Designing a minibinder against a TerB family protein

A surface that mixes oily and polar groups poses a double problem: a binder must cover the oily parts while leaving the polar ones either a partner or access to water. The target here, a TerB family tellurite resistance protein from Bacteroidota, offers such a surface, with tyrosines and isoleucines lying among aspartates, threonines and a glutamine. All structures and binding outcomes below are computed predictions, not experimental findings.

The target sequence is: MNTAYQDLYTGLGYLFYSVAASDGRIPKAETGRLKELIERHWLPYENSRDEFGTDAAYYIDIIFDYAVDQELPAEDAYSNFLEVHAEHKALFDDDLKRLVERTASGIAEAMAGVNKSERAVLNRLHRFLRQ

The starting binder, 63 residues long, is: MTKEEREARIQEAAAMLDEMLKEIREFSETHPMSSPANAERLEQMKADFIPVWEEHQALMAMQ

The binder meets the target with two helices. Each candidate is made from, and compared with, the best design so far, called the template. Substitutions are always in the binder.

If Leu17Val is tested, it should come out behind the template. Leucine at this first-helix position rests against target Gln6. Valine keeps that contact and adds target Tyr59, while binder Trp53 and His56 gain hydrogen bonds, so the contacts do not explain the loss. Valine's poorer fit to helical backbones may contribute.

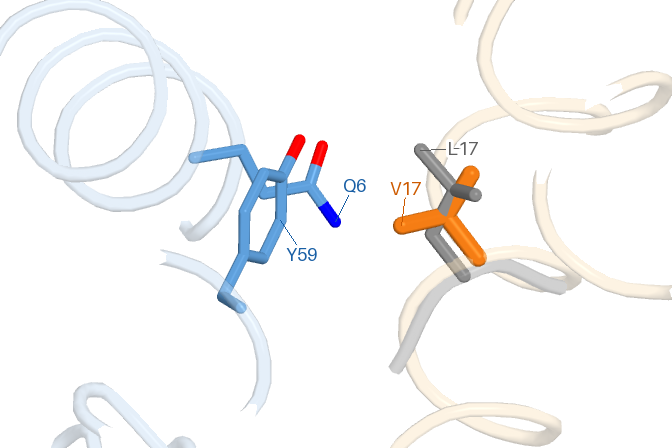
Leu17Val beside target Gln6 and Tyr59, with the old side chain gray, the new one orange and target residues blue. Dashes in these pictures mark polar contacts in a single prediction; the text follows the consensus of the predictions, so the two can differ.

On this prediction, Lys22Arg would make binding about the same. The first-helix lysine has no lasting partner, and arginine only grazes target Asp55, while binder Ile24 loses contact with target Tyr58. Exchanging one positive side chain for another seems to matter little this far out.

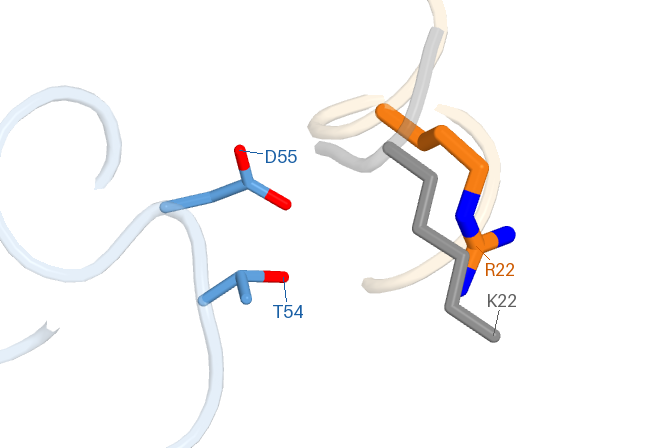
Lys22Arg beside target Thr54 and Asp55.

Computed for Trp53Tyr: weaker binding to the target. From the second helix, tryptophan hydrogen-bonds to target Thr10 and lies against Thr10, Tyr59, Ile63 and Tyr66. Tyrosine gives up the Thr10 bond and the Tyr59 contact, bonding to target Tyr14 instead. Binder Arg25 and Glu54 gain polar contacts, but these apparently cannot make up for the broader indole ring.

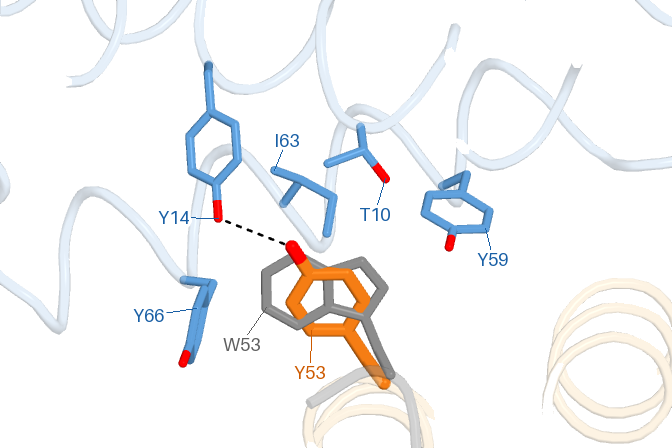
Trp53Tyr among target Thr10, Tyr14, Tyr59, Ile63 and Tyr66.

For Lys46Asn, the predicted call is no real difference. Either side chain reaches target Ile62 from the second helix. Binder Glu43 no longer sits near the similarly negative target Asp65, yet this brings no evident benefit, and the starting design remains the template.

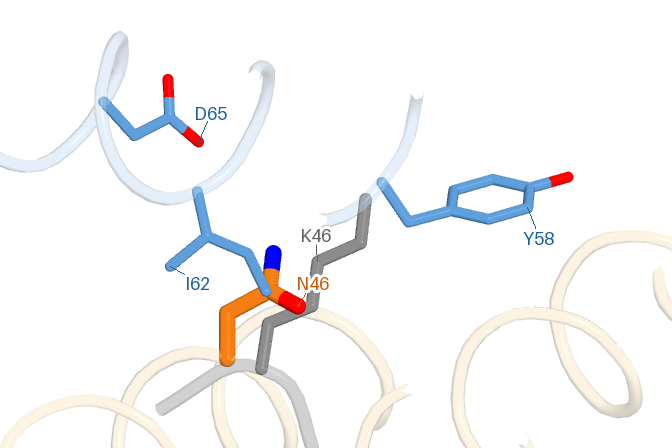
Lys46Asn near target Tyr58, Ile62 and Asp65.

If Leu21Ile and Phe49Gln are tested together, they should come out far behind the template. Leu21 on the first helix covers target Tyr58 and Tyr59, and Phe49 on the second covers target Tyr59 and Ile62. The candidate cannot be placed reliably on the target. A polar amide plausibly suits this oily patch poorly, but the two effects cannot be separated.

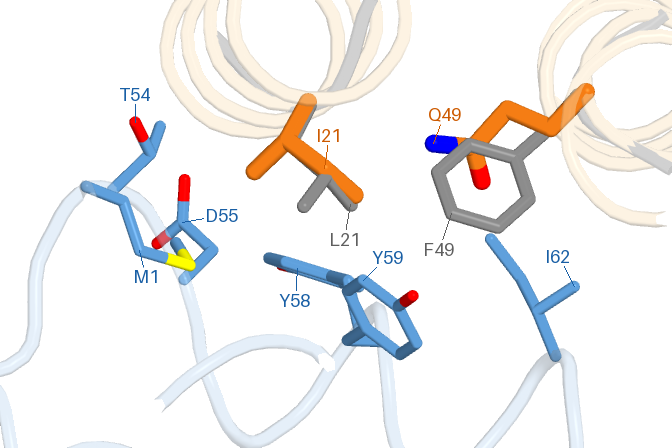
Leu21Ile and Phe49Gln, overlaid on the template's pose, with target Met1, Thr54, Asp55, Tyr58, Tyr59 and Ile62.

On this prediction, Asp18Asn with His56Phe would make binding much stronger. On the first helix, Asp18 hydrogen-bonds to target Gln6 and the Met1 backbone. Asparagine keeps Gln6 but trades Met1 for a target loop, nestling against Phe52 and Thr54 and bonding to Thr54 and the Phe52 backbone. Its amide can donate hydrogen bonds, which a carboxylate cannot.

On the second helix, His56 merely brushes target Thr3, Gln6 and Asp7, whereas phenylalanine settles against Thr3 and Gln6. Binder Gln11 and Ala14 also gain contact with target Met1 and Phe52, respectively. Either substitution could drive the gain, and both enter the template.

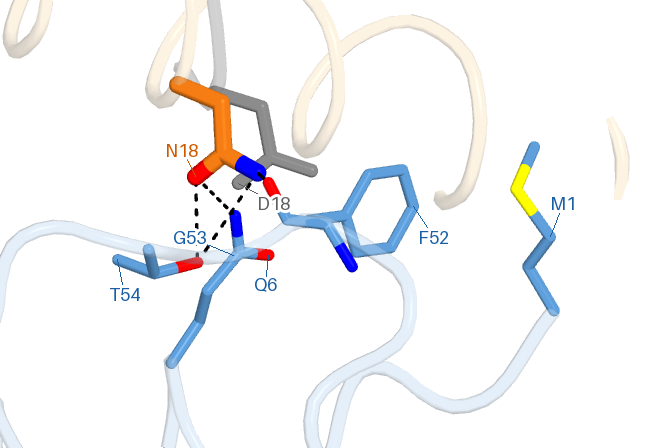
Asp18Asn with target Met1, Gln6, Phe52, Gly53 and Thr54.

Computed for Met60Ile: much weaker binding. Methionine, late in the second helix, lies against target Asp7, and with isoleucine no dependable bound arrangement emerges. The position may need a long, flexible side chain rather than one branched next to the backbone.

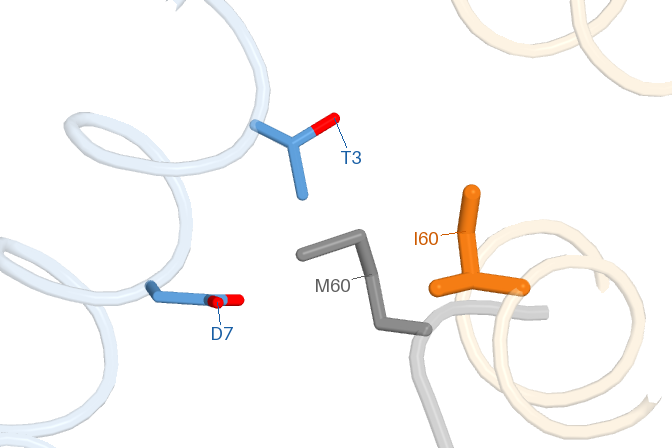
Met60Ile beside target Thr3 and Asp7.

For Ile50Lys, the predicted call is far worse. This second-helix isoleucine sits against target Ile62 and Tyr66, and with lysine the binder's placement becomes uncertain. A likely reason is the cost of stripping water from a charged group to press it onto a nonpolar surface.

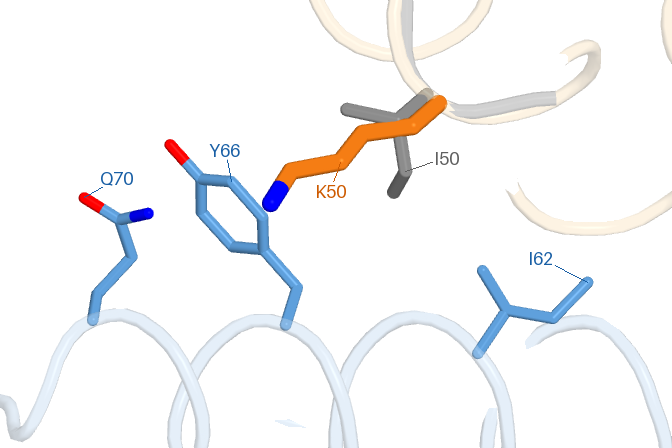
Ile50Lys, overlaid on the template's pose, with target Ile62, Tyr66 and Gln70.

If Asn18Val and Ile24Val are tested together, they should fall far behind the template. Valine cannot make asparagine's side-chain hydrogen bonds, and at position 24 it shortens a first-helix residue that leans on target Tyr58. No trustworthy complex results, and this pair alone cannot apportion the blame.

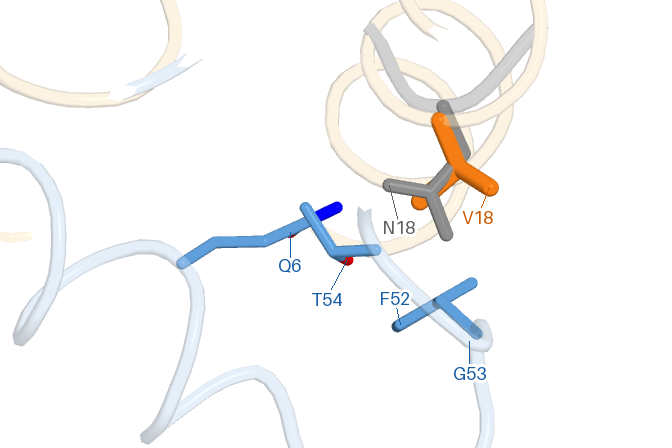
Asn18Val, overlaid on the template's pose, with target Gln6, Phe52, Gly53 and Thr54.

On this prediction, Phe49Val would make binding much weaker. Phenylalanine spans target Tyr59 and Ile62, but valine reaches only Ile62. The binder shifts, and its Ala14 and Asn18 lose, respectively, their packing and their hydrogen bond with target Phe52. The large ring therefore seems to help seat the other helix too.

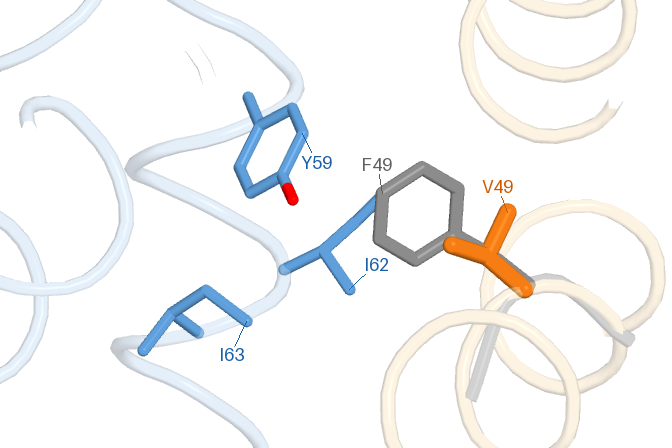
Phe49Val against target Tyr59, Ile62 and Ile63.

Computed for Gln57Tyr: much weaker binding. Glutamine on the second helix only skims target Asp7 and Thr10, yet the tyrosine candidate has no convincing position on the target. Such light contacts do not explain the loss, although there may be too little room for a rigid ring.

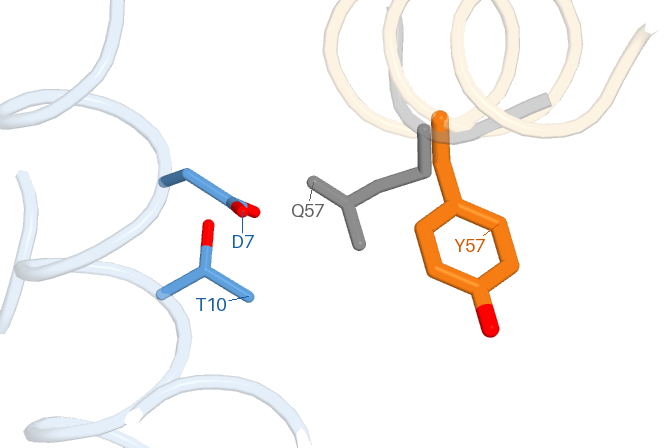
Gln57Tyr, overlaid on the template's pose, with target Asp7 and Thr10.

For Ile24Val alone, the predicted call is far worse. Valine still meets target Tyr58, but the binder moves. Its Gln11 no longer rests on target Met1, Ala14 leaves target Phe52, and Asn18 loses its bond to that residue's backbone. One methyl group apparently helps set the binder's position, and its removal could be enough to account for the earlier result with Asn18Val.

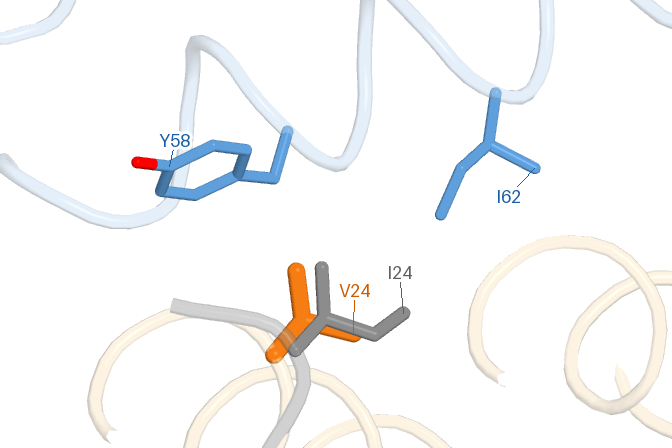
Ile24Val beside target Tyr58 and Ile62.

If Asn18Ile and Met60Asn are tested together, they should finish far behind the template. Isoleucine removes the amide facing target Gln6 and Thr54, while asparagine shortens the reach toward target Asp7. Either could be responsible, and the complex is too uncertain for new contacts to be read.

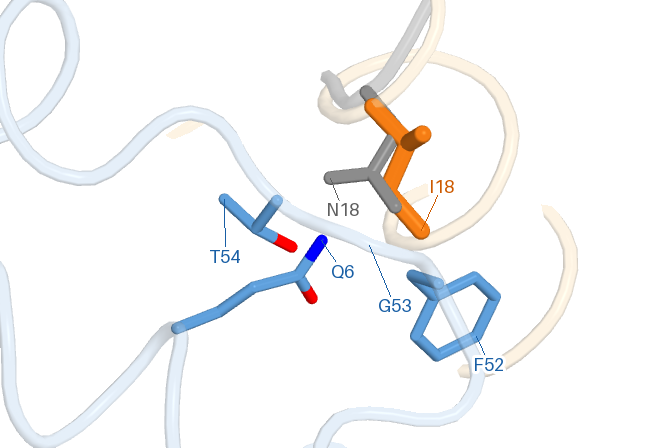
Asn18Ile, overlaid on the template's pose, with target Gln6, Phe52, Gly53 and Thr54.

On this prediction, Gln11Ile with Met60His would make binding much weaker. Gln11, on the first helix, touches target Met1 and hydrogen-bonds to its backbone, whereas isoleucine finds no stable partner. Histidine makes only glancing contact with target Thr3 and Asp7. Binder Asn18 also loses its bond to target Phe52, and binder Ile24 leaves target Tyr58. Neither substitution can be singled out.

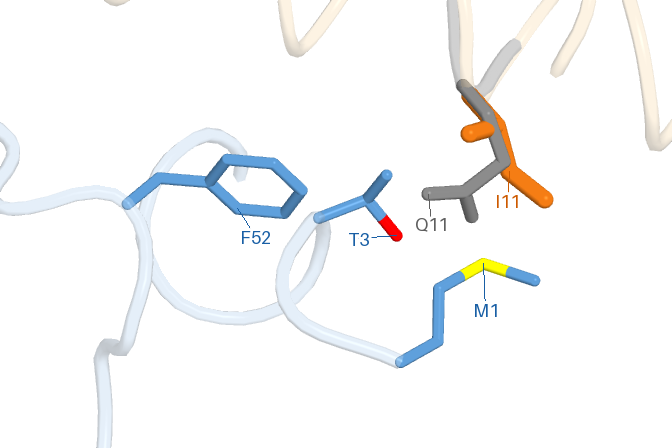
Gln11Ile near target Met1, Thr3 and Phe52.

Computed for Met60Gln: tighter binding to the target. Where methionine simply lies against target Asp7, glutamine hydrogen-bonds to it. Glutamine has similar length and flexibility but ends in an amide that can donate to a carboxylate. That combination probably distinguishes it from isoleucine, asparagine and histidine, although the latter two appear only alongside other changes. Gln60 joins the template.

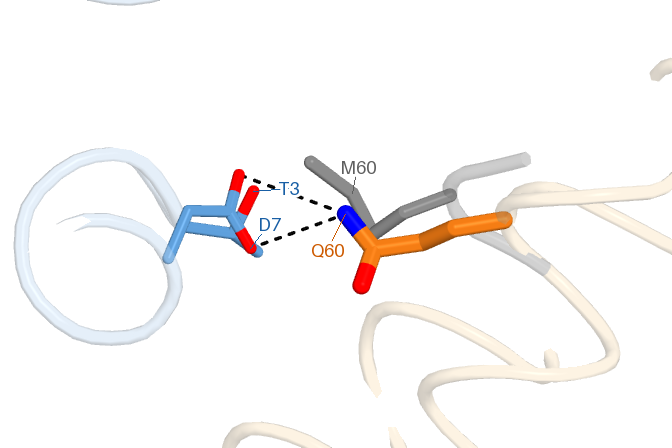
Met60Gln beside target Thr3 and Asp7.

For Phe49Met with Trp53Ile, the predicted call is far worse. Methionine keeps only target Ile62, and isoleucine touches target Ile62 and Ile63, abandoning Thr10 and Tyr66. Neither reaches target Tyr59. Binder Glu54 picks up target Tyr66, binder Gln57 bonds to target Tyr14, and binder Lys46 moves clear of the positive target Lys35, but these gains seem small beside the loss of both aromatic side chains.

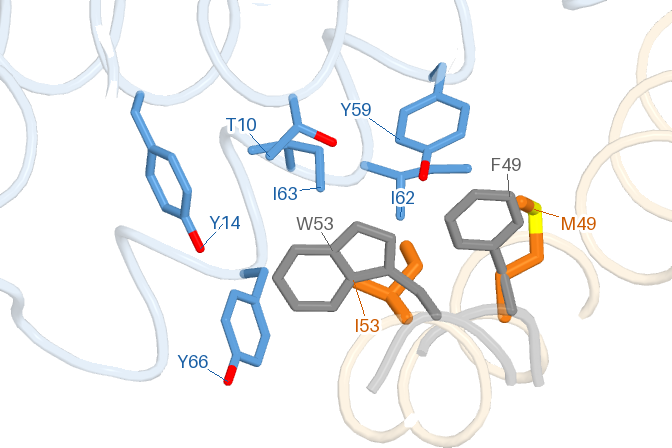
Phe49Met and Trp53Ile among target Thr10, Tyr14, Tyr59, Ile62, Ile63 and Tyr66.

The best design overall carries Asp18Asn, His56Phe and Met60Gln. It is predicted to bind far better than the starting design, with a confidently modelled interface.

Its sequence is: MTKEEREARIQEAAAMLNEMLKEIREFSETHPMSSPANAERLEQMKADFIPVWEEFQALQAMQ

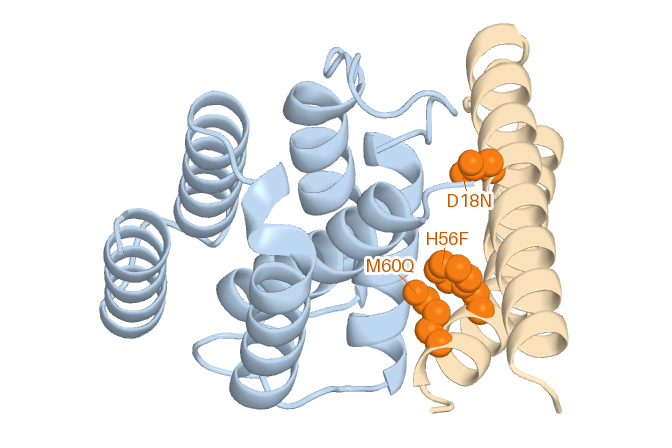
The final complex, with the target pale blue, the binder pale orange and side chains that differ from the start as orange spheres.

The predictions favor a binder that covers target Tyr58, Tyr59, Ile62, Ile63 and Tyr66 with closely fitted nonpolar side chains: Leu21, Ile24 and Ile50, together with the large rings of Phe49 and Trp53. Around this core they favor matched polar groups, with binder Gln11 bonding to the target's Met1 backbone, Arg25 pairing with target Asp55, Trp53 bonding to target Thr10, and Gln60 reaching target Asp7. Binder Asn18 and Phe56 are favored as a pair, though only Phe56, against target Thr3 and Gln6, keeps clear contacts in the final model.

The substitutions tried at binder positions 22 and 46 make little difference. Elsewhere, the predictions argue against shrinking positions 17, 24, 49 or 53, placing a charge at 50, adding a bulky ring at 57, or using a short, branched side chain at 60.